# Mutating a minibinder against a nuclear transport factor 2 family protein

A tryptophan on a β-strand, in a site rich in aromatic side chains, marks the surface addressed here. The target is a nuclear transport factor 2 family protein from Gammaproteobacteria, and the binder is a 93-residue helical miniprotein. All structures are models, and every effect on binding comes from calculation rather than experiment.

Target sequence: MGERVVKQWLAAVAVIGALHAPAALGGEREVLADLLDRILAAADQRVMHETFWAEGLVYTSSSGQRFGKAEILAGFDPPADNADSPPAAVRYAAESVQIQLLEGAAVITFRLTADQGGERIGEYFNTGVFRLQQDGWKAVTWQATRIP

Starting binder: SQEEINRRWDELVAEIWRLVAEFRAILERFKKDPGNKDLQRAGERILDRLQYYYDQLAEVSIGRDPLYATPYVSNAAKVIASRRQALAEVAAQ

This is the structural model for those sequences.
Amino acid sequence: MGERVVKQWLAAVAVIGALHAPAALGGEREVLADLLDRILAAADQRVMHETFWAEGLVYTSSSGQRFGKAEILAGFDPPADNADSPPAAVRYAAESVQIQLLEGAAVITFRLTADQGGERIGEYFNTGVFRLQQDGWKAVTWQATRIP
Amino acid sequence: SQEEINRRWDELVAEIWRLVAEFRAILERFKKDPGNKDLQRAGERILDRLQYYYDQLAEVSIGRDPLYATPYVSNAAKVIASRRQALAEVAAQ
Repeated sequence: MGERVVKQWLAAVAVIGALHAPAALGGEREVLADLLDRILAAADQRVMHETFWAEGLVYTSSSGQRFGKAEILAGFDPPADNADSPPAAVRYAAESVQIQLLEGAAVITFRLTADQGGERIGEYFNTGVFRLQQDGWKAVTWQATRIP
Repeated sequence: SQEEINRRWDELVAEIWRLVAEFRAILERFKKDPGNKDLQRAGERILDRLQYYYDQLAEVSIGRDPLYATPYVSNAAKVIASRRQALAEVAAQ
């Protein structure tokens, strides 16, 4: 009687523990870093913005404007079927990237650099808050501040 | 000033969207009357103005957030090229 009851309790604890297991460490930081690199490399691609931003995104711009995912995607309207884009003239990169993992969420801070023809044309401090959703990490809050 | 940059950006986006709607209307009429050189020229003039406003948008975009602005600026080449092709296709009928 005691051994069987003890085994049932241990199994129940193990099942409960497995349901609340913390996210894999290190792997989520790499996923988020790769996601950041991809949006910066493909900021001219509609599909990247469709997947990067959560539907409930609140974006606060360096100009003090506030808007959501629809306003970002509106930049790809009107549609341009069967047209090739020239290579992007401006290159974006992230510097001083810090990723803070929370339960089901992450905060990324970084300096965004914009270069054209080897010349630095802009720098921005960015803060993004991400939520792990059914289909992956999505940015739910974004703040950008232009560096003079 | 940043306020002037933001105002100019909003004005340019509004002008671009107005011209796209105007072009759409001209193209629909041109599809129904493909021999009409006045409609063809009107479409081409709208696309020249679109190019002008998109070029100005790219200039102003330096003062805006890249992740917000890039969709707008990068779309220019596609918007103009696809519409020039549409005009040429109707004219060839």

Each variant mutates the incumbent, the best binder so far, and is compared with it.

## 1. Val79Leu

Val79Leu, in binder helix 3, gives a predicted loss. Both side chains rest against target Pro78, but with leucine, binder Asn6 and Asn75 lose hydrogen bonds to the target backbone. The longer side chain may shift the binder, at a cost that new nonpolar contacts elsewhere do not repay.

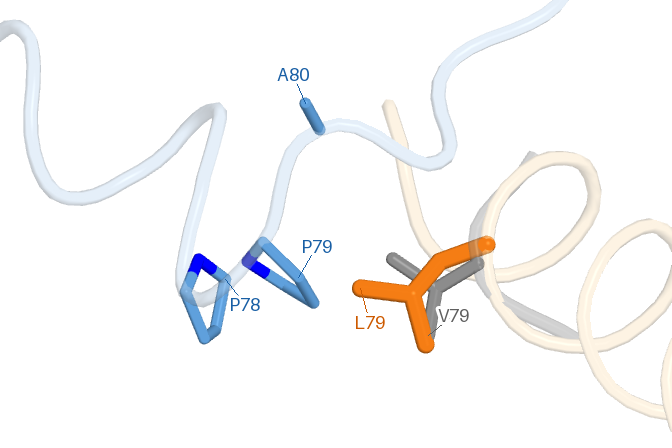
Val79Leu near target Pro78, Pro79 and Ala80, with the old side chain gray, the new one orange and target residues blue. Here and below, any dashes link polar atoms that lie close in one sampled model; some don't hold up in repeat predictions, and the text doesn't count them.

## 2. Pro66Leu

With Pro66Leu, at the start of helix 3, the modelled interaction gets much weaker. Proline nestles against target Tyr92, Leu112 and Tyr124, whereas the variant cannot be placed reliably. The compact ring probably both fits this hydrophobic patch and helps start the helix.

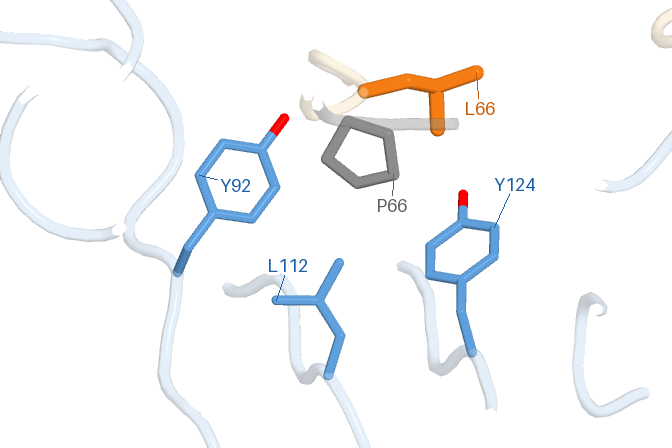
Pro66Leu with target Tyr92, Leu112 and Tyr124.

## 3. Leu67Asn/Val79Ala

Leu67Asn/Val79Ala, both in helix 3, is predicted to bind far worse. Leu67 lies against target Trp53 and Trp142, and Val79 against target Pro78; the variant's position is uncertain. A polar amide between tryptophans is a plausible cause, but alanine also removes nonpolar surface.

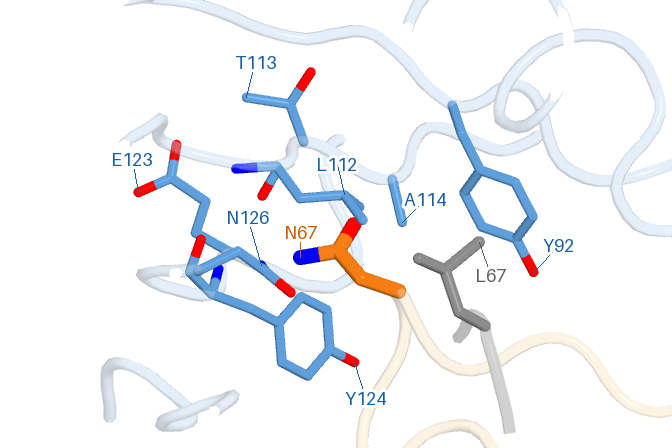
Leu67Asn, laid onto the earlier design's pose, near target Tyr92, Leu112 and Tyr124.

## 4. Trp17Arg

Trp17Arg, in helix 1, yields a predicted gain. Tryptophan leans on target Ala74, while arginine hydrogen-bonds to that residue's backbone. A flexible, positively charged donor seems to suit the carbonyls near the end of this target helix better than a bulky ring. This variant becomes the incumbent.

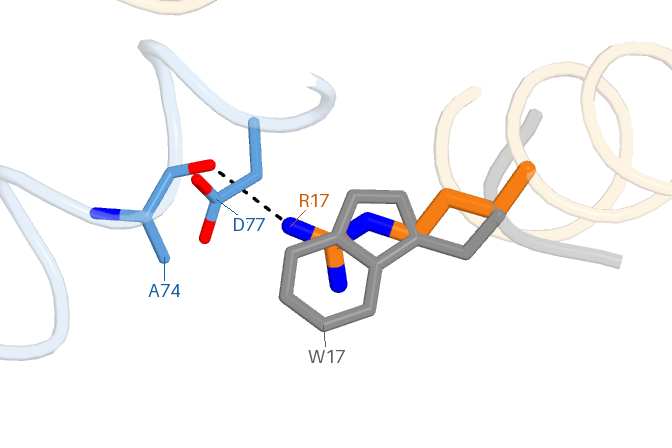
Trp17Arg with target Ala74 and Asp77.

## 5. Asn75Tyr

Asn75Tyr, in helix 3, brings a large predicted loss. Asparagine contacts target Phe76 and hydrogen-bonds to the backbone of target Phe76 and Pro78. Tyrosine yields no dependable complex, probably because its ring is too large to reproduce these close polar contacts.

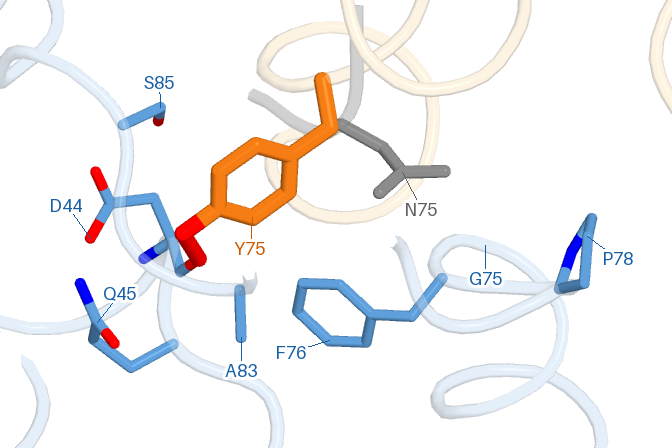
Asn75Tyr near target Asp44, Phe76 and Pro78.

## 6. Ile62Leu/Tyr72Asn

The modelled interaction is much weaker for Ile62Leu/Tyr72Asn, in helices 2 and 3, and its geometry is uncertain. The Ile62 backbone hydrogen-bonds to target Tyr124, a bond leucine could in principle keep. Tyr72 hydrogen-bonds to target Glu71 and covers target Ala74 and Gly75. Losing that ring is the likelier cause, though neither mutation is isolated.

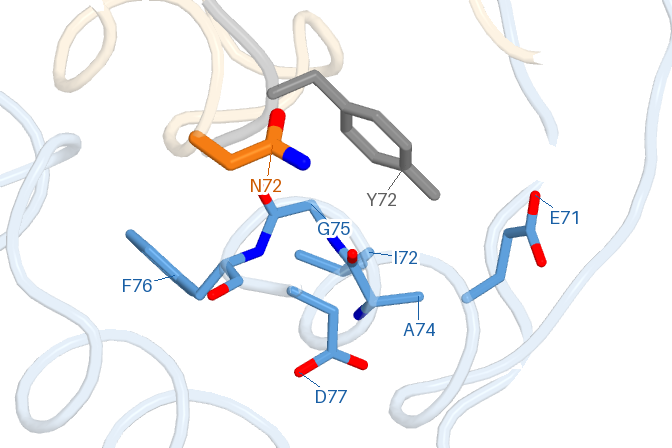
Tyr72Asn, laid onto the earlier design's pose, with target Glu71, Ala74 and Gly75.

## 7. Tyr54Phe/Gly63Ala

Tyr54Phe/Gly63Ala, both in helix 2, is predicted to bind much worse, with no reliable placement. Tyr54 only grazes target Pro78, and Gly63 target Arg146, so the contacts explain little. Glycine may allow a helix-ending turn that alanine strains, but the lost hydroxyl could also matter.

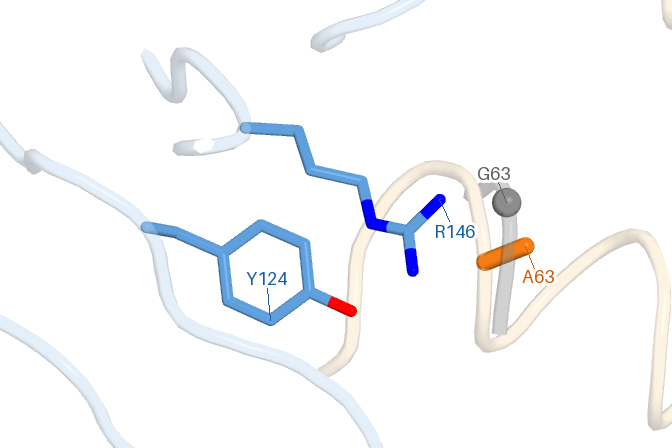
Gly63Ala with target Tyr124 and Arg146.

## 8. Ala77Val

Ala77Val, in helix 3, leaves predicted binding essentially unchanged. Either residue touches target Pro86, and contacts elsewhere are both gained and lost. The position appears to tolerate extra bulk without profiting from it, and the incumbent keeps alanine.

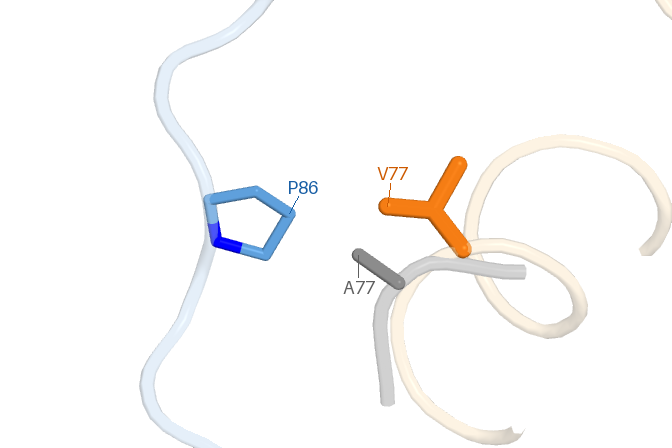
Ala77Val with target Pro86.

## 9. Ala86Arg

With Ala86Arg, late in helix 3, the modelled interaction gets stronger. Alanine has no steady contact, whereas arginine just reaches target Asp81. Binder Asn6 also gains a hydrogen bond to target Ser63, and binder Lys78 one to the backbone of target Asp44. Attraction to the acidic loop may contribute, although the direct contact is marginal. Arg86 joins Arg17 in the incumbent.

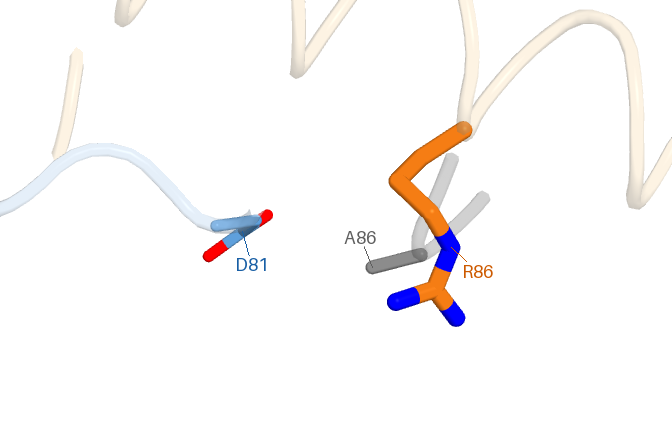
Ala86Arg with target Asp81.

## 10. Asn75Asp

A large predicted loss follows Asn75Asp, in helix 3. The contact with target Phe76 and the hydrogen bond to the target Pro78 backbone give way to glancing contacts with target Asp44 and Ala80. Aspartate keeps the size but cannot donate a side-chain hydrogen bond, and it brings negative charge near Asp44. Together with the tyrosine result, this suggests a need for a small, neutral donor.

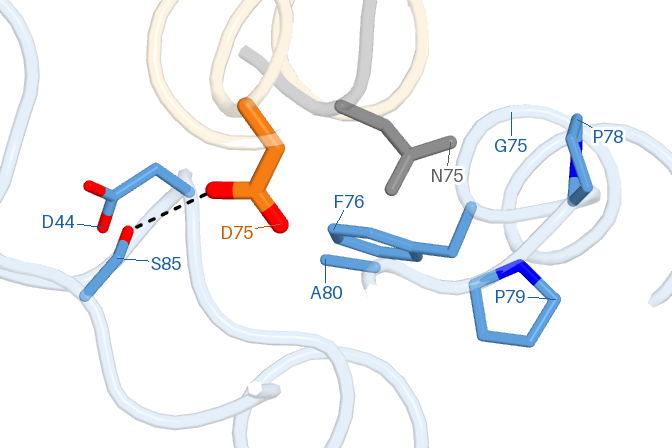
Asn75Asp near target Asp44, Phe76, Pro78 and Ala80.

## 11. Lys78Ser

Lys78Ser, also in helix 3, is predicted to bind far worse. Lysine hydrogen-bonds to the backbone of target Asp44 and lies along target Ser85 and Pro86. Serine merely brushes target Ala80, Asn82 and Asp84. It is presumably too short to bridge the two loops, and it lacks a charge to complement their aspartates.

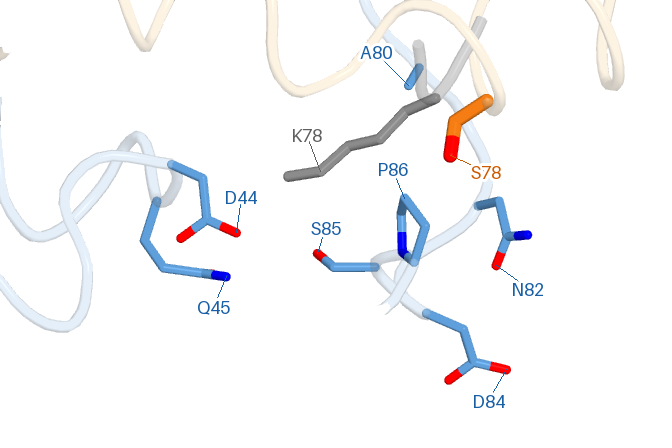
Lys78Ser with target Asp44, Ala80, Asn82, Asp84, Ser85 and Pro86.

## 12. Asn6His

Asn6His, in helix 1, makes the modelled interaction much weaker. Asparagine hydrogen-bonds to the backbone and side chain of target Ser63 and touches target Gln65; histidine keeps only the Gln65 contact. Binder Arg17 and Arg64 also lose hydrogen bonds, suggesting that the ring disturbs the wider fit.

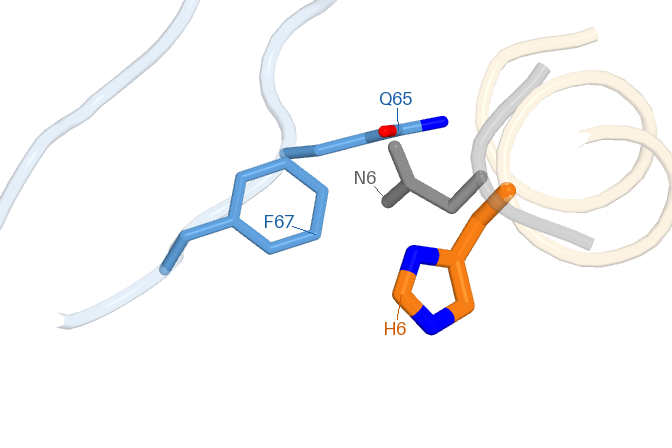
Asn6His, with the old binder laid onto the new pose, beside target Gln65 and Phe67.

## 13. Gln2Val/Asn6Gln

Gln2Val/Asn6Gln, both in helix 1, produces a large predicted loss. Gln2 rests on target Ser63, which valine scarcely reaches. Gln6 hydrogen-bonds to target Gln65 instead of Ser63. As with histidine, the bonds to Ser63 disappear, consistent with a need for asparagine's exact reach, though valine may share the blame.

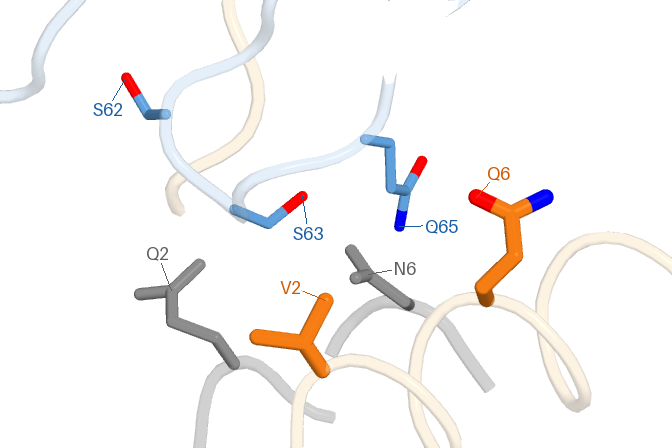
Gln2Val/Asn6Gln with target Ser62, Ser63 and Gln65.

## 14. Asn6Leu/Pro66Trp

Asn6Leu/Pro66Trp, in helices 1 and 3, is predicted to bind much worse, and no trustworthy complex emerges. Leucine cannot replace the side-chain hydrogen bonding of Asn6 to target Ser63, and tryptophan probably crowds proline's space beside target Tyr92 and Leu112. Either could suffice, given the earlier single mutations at these positions.

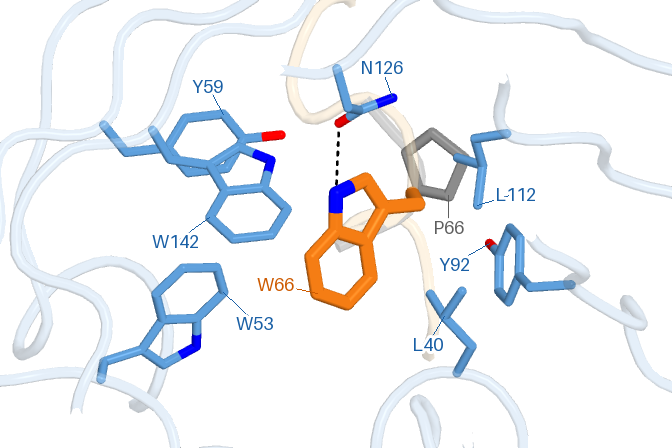
Pro66Trp near target Trp53, Tyr92, Leu112 and Trp142.

## 15. Arg17Lys

Arg17Lys, in helix 1, is about neutral for predicted binding. Arginine in the incumbent hydrogen-bonds to the backbone of target Ala74 and Asp77, and lysine keeps the Ala74 bond. A long, positively charged donor appears to be what matters. Arginine stays.

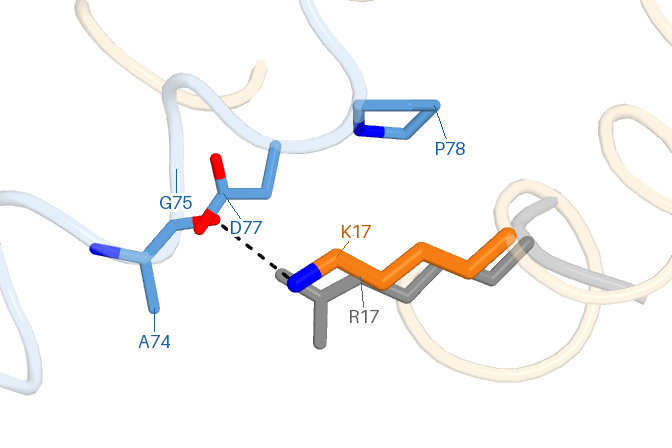
Arg17Lys near target Ala74 and Asp77.

## 16. Gln2Met/Tyr72Gln

For Gln2Met/Tyr72Gln, in helices 1 and 3, the predicted loss is large and the binding mode unresolved. Gln2 touches target Ser63, while Tyr72 covers target Ala74 and Gly75 and bonds to the target Glu71 backbone. Glutamine, like asparagine, lacks a flat ring to lay on that helix, but Tyr72 is again not mutated alone.

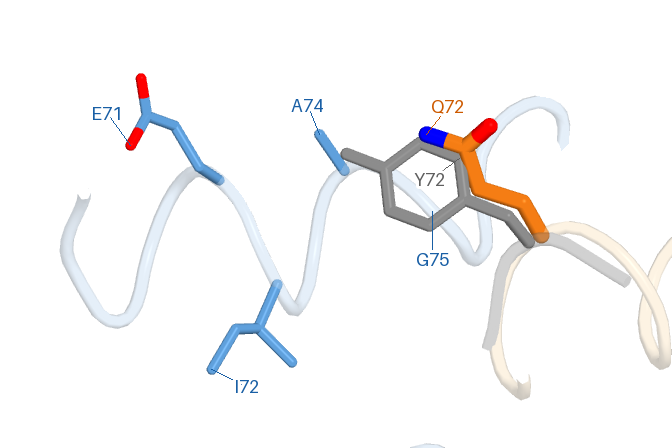
Tyr72Gln with target Glu71, Ala74 and Gly75.

## 17. Asp65Asn/Ser82Ala

The modelled interaction weakens sharply with Asp65Asn/Ser82Ala, in helix 3 and the loop before it, and the binder cannot be positioned with confidence. Asp65 hydrogen-bonds to target Tyr59 and Ser62 and sits against target Ser61 and Ala144. Ser82 bonds to the target Asp81 backbone. Turning an accepting oxygen into a donor may disrupt the Asp65 network, though the serine hydroxyl goes too.

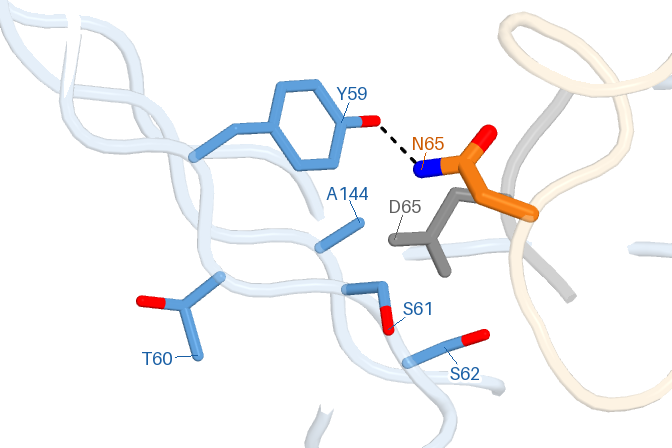
Asp65Asn with target Tyr59, Ser61, Ser62 and Ala144.

## 18. Arg64Leu/Arg83Phe

Arg64Leu/Arg83Phe, in the same loop and helix 3, is predicted to bind better. Arg64 hydrogen-bonds to target Ser63 and Gln65, whereas leucine only skims target Ser63 and Tyr124. Arg83 bonds to the target Pro79 backbone and forms a salt bridge with target Asp81; phenylalanine has no steady contact. Binder Arg24 takes over the Pro79 bond, but the contacts do not explain the gain, and neither mutation can be credited alone. Both are carried forward.

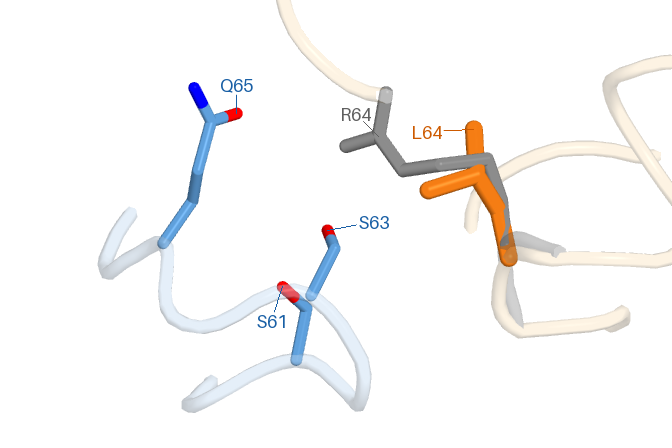
Arg64Leu with target Ser61, Ser63 and Gln65.

## The final design

The best design carries Trp17Arg/Arg64Leu/Arg83Phe/Ala86Arg and is predicted to bind far better than the starting binder. Its interface is modelled with confidence, and binder Arg86 now forms a salt bridge with target Asp81.

Final binder: SQEEINRRWDELVAEIRRLVAEFRAILERFKKDPGNKDLQRAGERILDRLQYYYDQLAEVSIGLDPLYATPYVSNAAKVIASFRQRLAEVAAQ

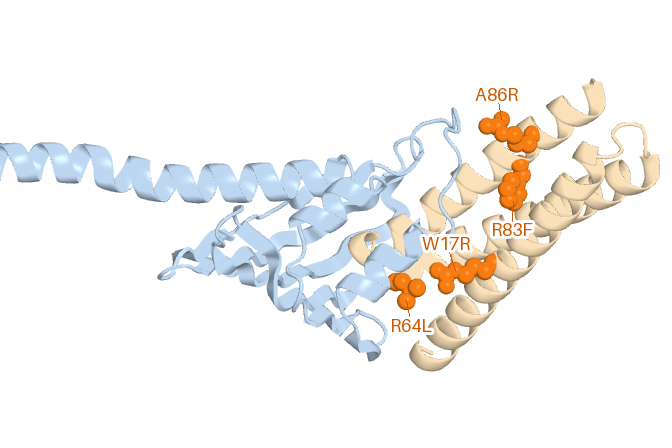
The final complex, with the target pale blue, the binder pale orange and side chains that differ from the start as orange spheres.

## What the predictions favor

The predictions favor keeping the binder's loop and early helix 3 intact. Pro66 supplies a compact ring against target Tyr92, Leu112 and Tyr124. On evidence from paired mutations only, position 65 suits a carboxylate facing target Tyr59 and Ser62, position 67 a hydrophobic side chain against target Trp53 and Trp142, and position 72 an aromatic ring over target Ala74 and Gly75.

Around this core, they favor asparagine at binder positions 6 and 75, bonding to target Ser63 and the target Pro78 backbone. Long, positive side chains suit the carbonyls and acidic loops: arginine or lysine at binder position 17, lysine at 78 and arginine at 86. Positive charge is not needed everywhere, since Arg64 and Arg83 can be replaced together with a predicted gain.

The changes to avoid are larger residues at binder positions 6, 66 and 75, negative charge at 75, a short side chain at 78 and leucine at 79.